Reshaping a nanobody against a DUF3168 protein

The target is a DUF3168 domain-containing protein from Lactobacillaceae, with this sequence: MRLADFYTSIKTQLTSDDIAVLFRQPTTNDTLPLVQVGVHTDSDASTKFGSELNEVEQQIDVWAENVSVIEFEEYVRQVKLSLSKCVRWDSLTVQTMIDESIGRDLRRALFLMTITI

The binder is a nanobody facing a patch of loops, helices and strands, and it starts as: EVQLVESGGGLVQPGGSLRLSCAASGRTSSLYRMAWFRQAPGQEREFVAGILVRFGMSLYADSVRGRFTNSRDNSKNTLYLQMNSLRAEDTAVYYCAAVSAASVSNKDDPDLYDYWGQGTLVTVSS

The target's site includes acidic Asp17 and Asp18, nonpolar Ile19, Ala20 and Leu22, the stretch from Asn29 to Leu34, and helical Tyr75 and Gln78. All structures and binding effects here are computed, and none is measured. Numbering runs sequentially along each chain. Every change is in the binder and is made to the template, meaning the best design so far.

What happens with Arg54Leu and Asn106Gln? In CDR2, Arg54 lies against target Asp17 and Asp18, forming a salt bridge and a hydrogen bond with Asp17, while Asn106 in CDR3 grazes target Asn29 and Thr31. The mutant is predicted to bind far more weakly. No reliable pose emerges. Losing a positive charge beside two acids is a plausible cause, though the changes are not separated.

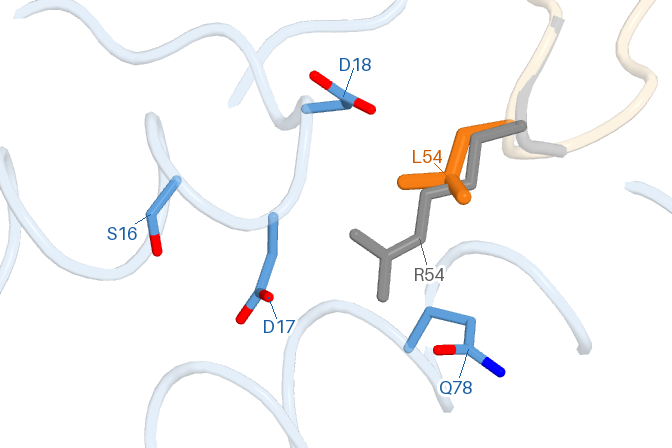
Arg54Leu is overlaid on the template's pose, with the old side chain gray, the new one orange, and target Ser16, Asp17, Asp18 and Gln78 blue. Only one of the repeated predictions is pictured each time, with dashes for its possible hydrogen bonds; only those that persist from model to model count as bonds in the text.

How do Phe55His and Ser105Asp fare? Phe55 in CDR2 sits among target Asp18, Ile19, Tyr75 and Gln78, and the backbone of Ser105 in CDR3 hydrogen-bonds to target Thr31. The modelled interaction gets stronger, and this mutant becomes the template. His55 keeps those neighbours and adds hydrogen bonds to the backbone of target Asp17 and Asp18, although Arg54 loses its own to Asp17. Asp105 keeps the backbone bond, and binder Met57 reaches target Ala64. A ring that both packs and hydrogen-bonds may suit this partly polar spot, but either change could contribute.

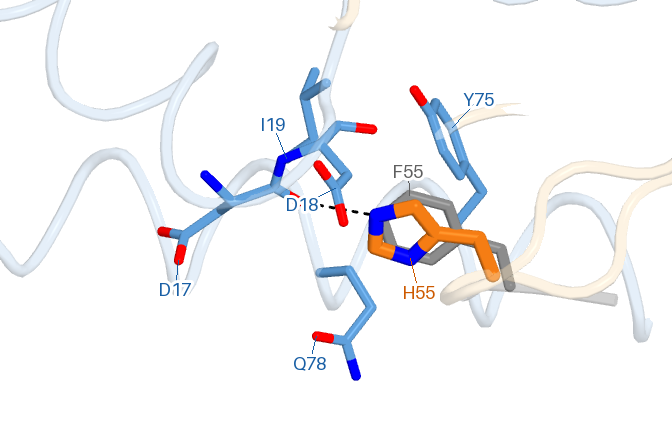
Phe55His is shown among target Asp17, Asp18, Ile19, Tyr75 and Gln78.

What does Val104Ile do? Val104 in CDR3 touches target Leu22, Asp30 and Leu34 and shares a backbone hydrogen bond with target Thr31. The change is predicted to destabilize the complex. Isoleucine trades that arrangement for contact with target Ala20, Val21 and Leu22, and Arg54 loses a salt bridge to target Asp18. The extra carbon may fit poorly here.

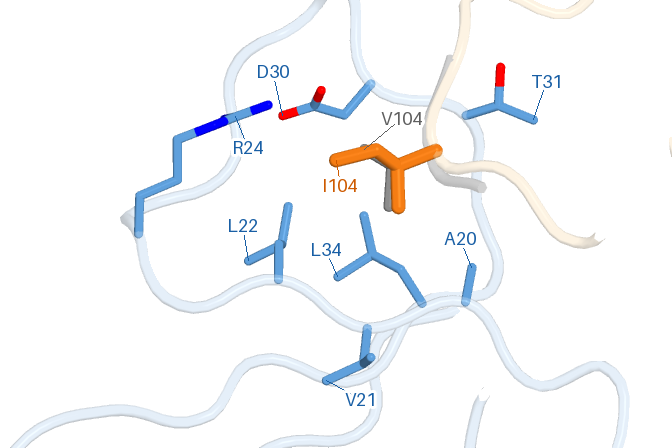
Val104Ile appears with target Ala20, Val21, Leu22, Asp30, Thr31 and Leu34.

What follows from Gly56Arg, Met57Pro and Asn106Gly? In CDR2, Gly56 skims target Glu71, and Met57 rests on target Pro33, Ala64, Val67 and Tyr75. Asn106 lightly meets target Asn29 and Thr31. Predicted binding is much weaker, with no dependable placement. Proline probably cannot cover methionine's hydrophobic patch, and all three changes could alter loop shape.

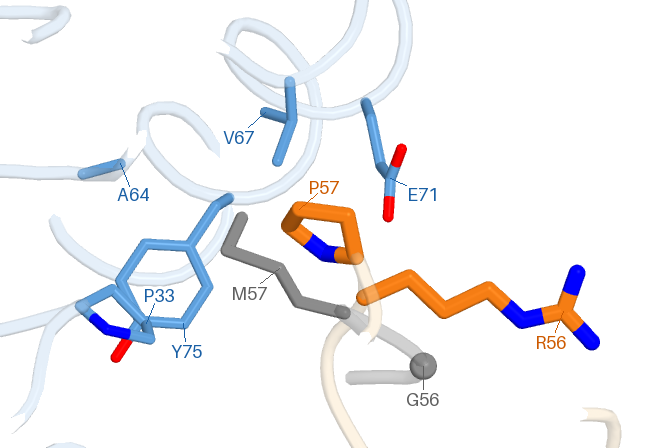
Met57Pro and Gly56Arg are overlaid on the template's pose near target Pro33, Ala64, Val67, Glu71 and Tyr75.

What about Leu59Ile with Val104Lys? Leu59 in CDR2 brushes target Thr31 and Leu32, while Val104 lies against target Leu22, Asp30 and Leu34. The modelled interaction weakens sharply. Ile59 remains marginal, Lys104 finds no lasting partner, and binder Ala102 leaves target Asp18, though Met57 gains target Phe72. A charge beside two leucines is the likelier problem.

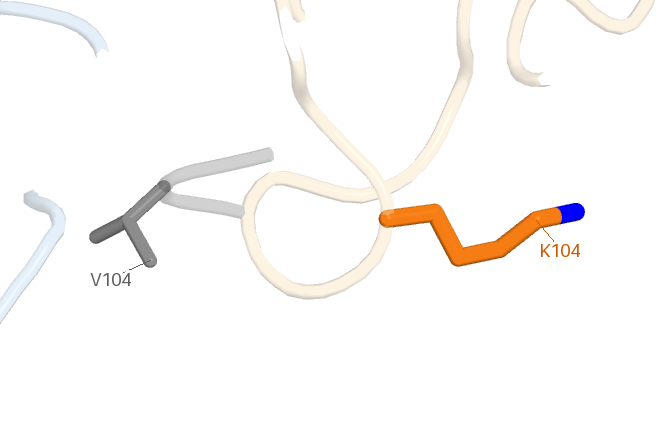
Val104Lys is shown with the template laid onto the mutant's pose and no target residue close enough to draw.

How does the complex respond to Tyr32Phe, Leu52Ser and Ser103Asn? Tyr32 in CDR1 contacts target Asp18, Leu52 in CDR2 leans on target Pro33, and Ser103 in CDR3 just reaches target Ala20. The trio is predicted to destabilize it greatly, leaving the pose uncertain. Small, polar serine may forfeit leucine's packing, but the other changes could matter too.

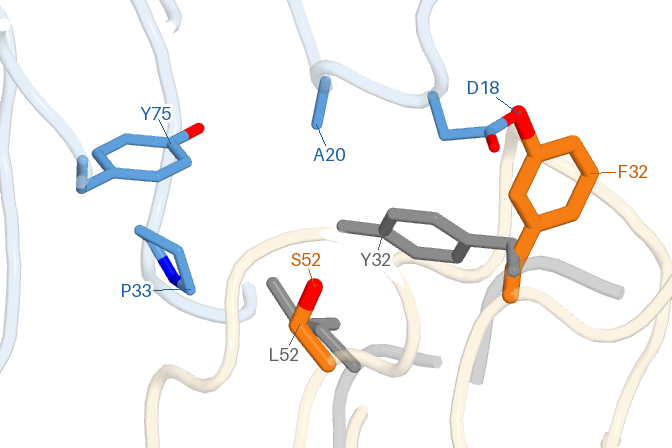
Tyr32Phe and Leu52Ser appear with target Asp18, Ala20, Pro33 and Tyr75.

What comes of Leu112Ile, at a CDR3 position with no persistent target contact? The mutant is predicted to bind more tightly and becomes the template. Ile112 also stays clear of the target, and Arg54 loses its salt bridge to target Asp18, so the contacts do not explain the gain.

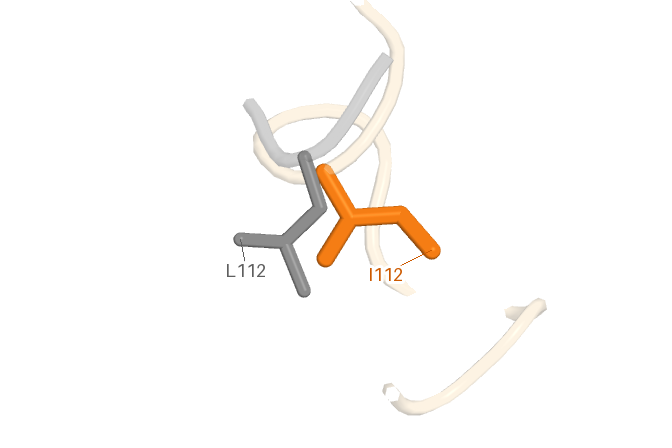
Leu112Ile is shown with no target residue near enough to draw.

Where do Arg54Gly, Leu59Phe and Lys107Glu lead? Arg54 pairs with target Asp17, Leu59 now touches target Glu65, and Lys107 in CDR3 holds target Thr31 through packing and a backbone hydrogen bond. The modelled interaction becomes far weaker, and no trustworthy pose remains. Removing two positive charges and adding a negative one probably suits this acidic site badly.

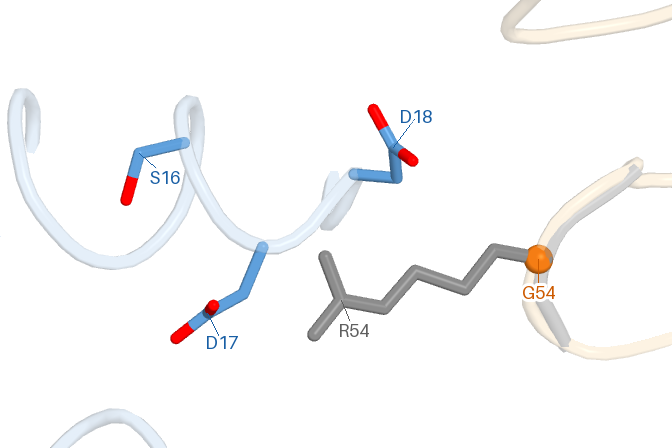
Arg54Gly is overlaid on the template's pose beside target Ser16, Asp17 and Asp18.

How does Val104Ile fare now that the template carries Ile112? Valine still meets target Leu22, Asp30, Thr31 and Leu34. This mutant is predicted to bind much more weakly. Isoleucine retains all those contacts, including the backbone bond, so they leave the loss unexplained. Both templates nevertheless favor valine over it.

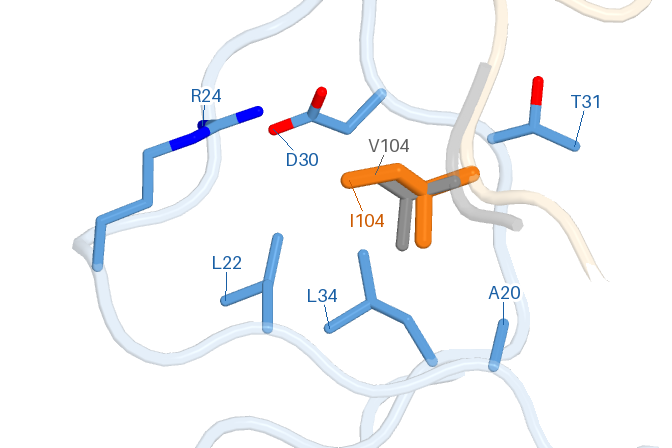
Val104Ile is drawn with target Ala20, Leu22, Arg24, Asp30, Thr31 and Leu34.

What is the effect of Asp105Tyr, at a residue whose backbone bonds to target Thr31? It is predicted to destabilize the complex severely. Tyr105 keeps that bond and adds one to the backbone of target Thr31, but Val104 loses both its bond there and its contact with target Leu34. The bulky ring may shift the loop at its neighbour's expense.

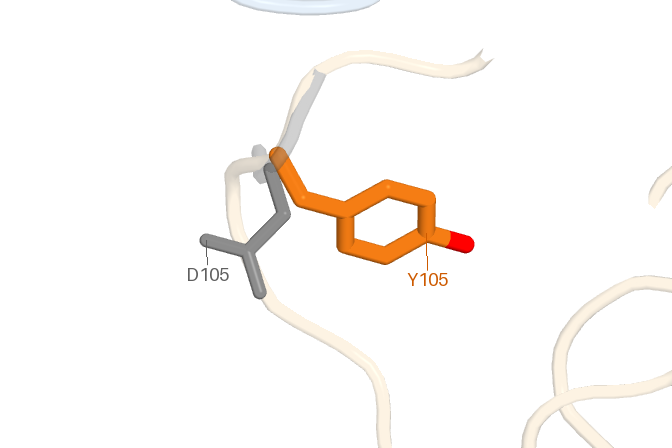
Asp105Tyr appears with no target residue within drawing range.

What do Leu31Met, Ala102Val and Val104Pro do together? Leu31 in CDR1 grazes target Asp18, Ala102 in CDR3 rests on it, and Val104 touches target Leu22, Asp30 and Leu34. The modelled interaction strengthens, and all three enter the template. Met31 stays peripheral, while Val102 spreads across target Thr15, Asp18, Ile19 and Ala20. Pro104 meets target Ala20, Leu22 and Leu34 and preserves the backbone bond with Thr31. Fuller nonpolar packing and a stiffer loop may both help, though no change is tested alone.

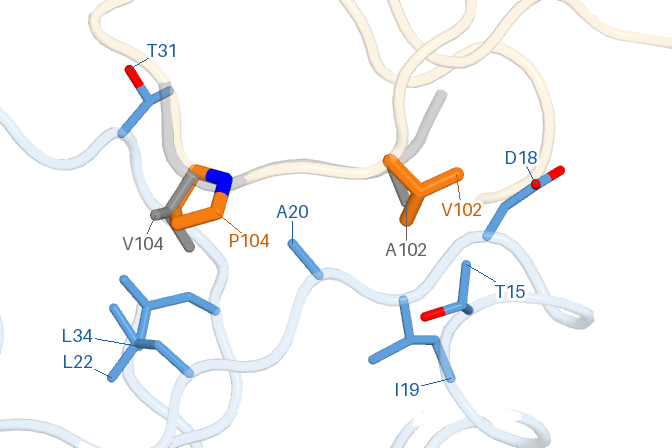
Val104Pro and Ala102Val are shown with target Thr15, Asp18, Ile19, Ala20, Leu22, Thr31 and Leu34.

What results from Leu52Glu, His55Tyr and Ser103Met? Leu52 contacts target Pro33, His55 bonds to the backbone of target Asp17 and Asp18, and Ser103 skims target Ala20. Far weaker binding is predicted, without a credible pose. Glutamate may be out of place against nonpolar proline, and tyrosine may be too long to reproduce histidine's bonds.

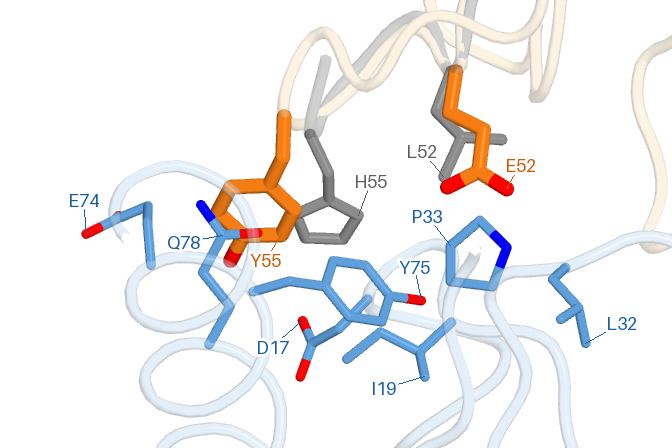
His55Tyr and Leu52Glu are overlaid on the template's pose near target Asp17, Ile19, Pro33, Tyr75 and Gln78.

How does Lys107Arg compare, given that lysine lies against target Thr31 and bonds to it through its backbone? Predicted binding is essentially unchanged, so the template keeps lysine. Arginine makes the same contacts, suggesting that either long, positive side chain serves.

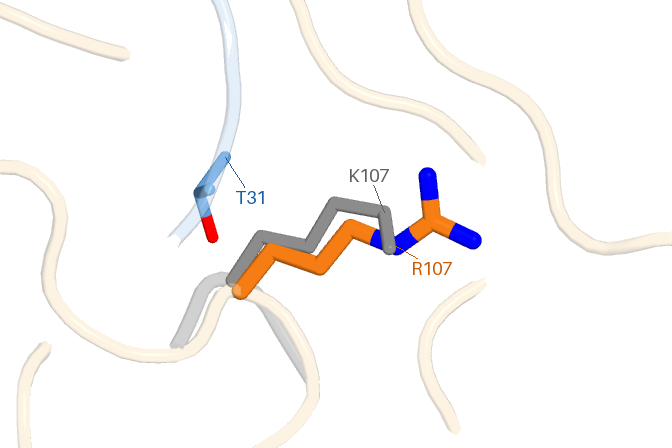
Lys107Arg is shown beside target Thr31.

What happens with Tyr32Trp, where tyrosine rests on target Asp18? The modelled interaction stays about level, and tyrosine is retained. Tryptophan adds a hydrogen bond to the backbone of target Asp18 and touches target Ala20, while the bond to the backbone of target Thr31 passes from binder Pro104 to Asp105. Extra contacts need not bring a net gain.

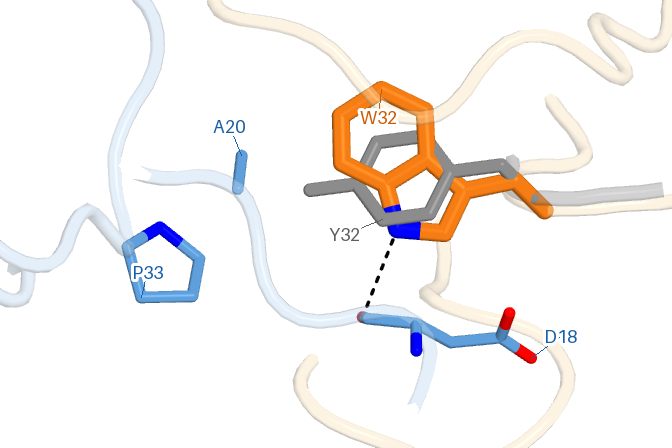
Tyr32Trp appears with target Asp18, Ala20 and Pro33.

What does Arg33Ala do in CDR1, where arginine leans on target Thr31? It is predicted to destabilize the complex greatly, and no convincing pose is found. This lone change shows that Arg33 matters more than its modest contact suggests, perhaps through its charge or by supporting neighbouring loops.

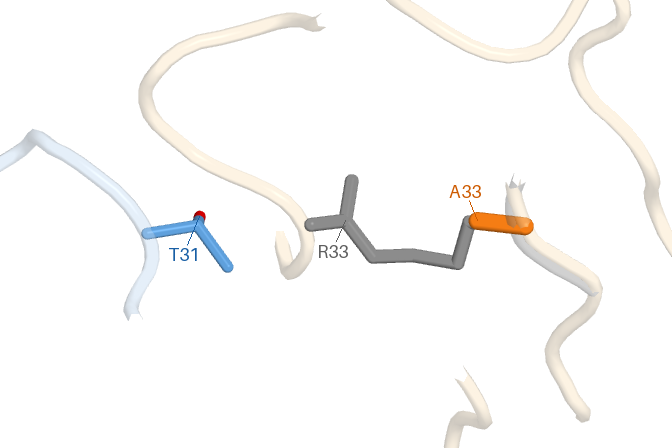
Arg33Ala is overlaid on the template's pose next to target Thr31.

How do Val102Ala and Pro104Asn fare? Val102 covers target Thr15, Asp18, Ile19 and Ala20, and Pro104 meets target Ala20, Leu22 and Leu34. The mutant is predicted to bind more weakly. Ala102 reaches only target Asp18. Asn104 keeps target Leu22 and Thr31 and hydrogen-bonds to target Asp30, but gives up Ala20 and Leu34. The new bond apparently does not repay the lost packing.

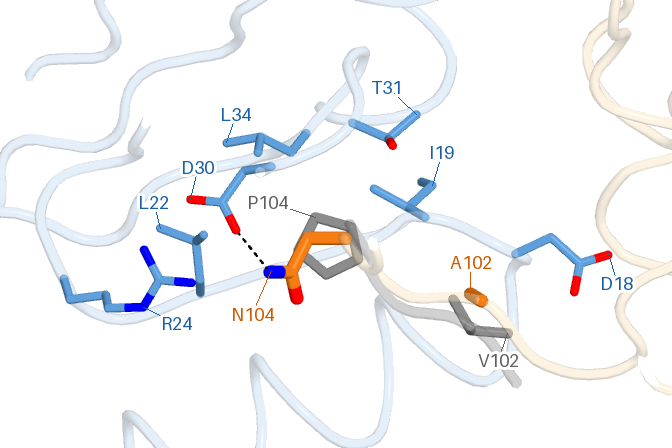
Pro104Asn and Val102Ala are drawn with target Asp18, Ile19, Leu22, Asp30, Thr31 and Leu34.

The best design carries Leu31Met, Phe55His, Ala102Val, Val104Pro, Ser105Asp and Leu112Ile, and is predicted to bind far more tightly than the start: EVQLVESGGGLVQPGGSLRLSCAASGRTSSMYRMAWFRQAPGQEREFVAGILVRHGMSLYADSVRGRFTNSRDNSKNTLYLQMNSLRAEDTAVYYCAAVSAVSPDNKDDPDIYDYWGQGTLVTVSS

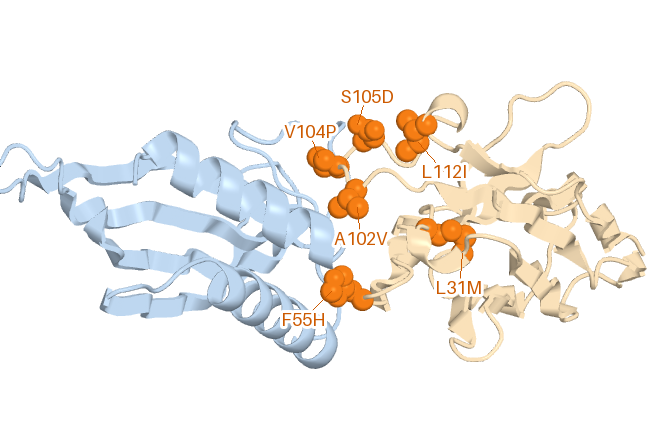
The whole complex shows the target pale blue, the binder pale orange, and side chains that differ from the start as orange spheres.

Against this target, the predictions favor a binder that meets the acidic Asp17 and Asp18 with a positive Arg54, a compact hydrogen-bonding ring at His55 and an aromatic residue at 32. They favor nonpolar Leu52 and Met57 over target Pro33, and compact nonpolar side chains at 102 and 104, best seen as valine and proline together, around target Ile19, Ala20, Leu22 and Leu34. Target Thr31 is held by the binder's backbone at 104, 105 and 107 and by Arg33, with lysine or arginine equally acceptable at 107. Ile112 is preferred for reasons the contacts do not reveal.

The predictions argue directly against isoleucine at 104, tyrosine at 105 and alanine at 33. With less certainty, because the changes come in groups, they also discourage removing Arg54, reversing the charge at 107, placing tyrosine at 55 or proline at 57, and putting polar or charged side chains at 52 or 104.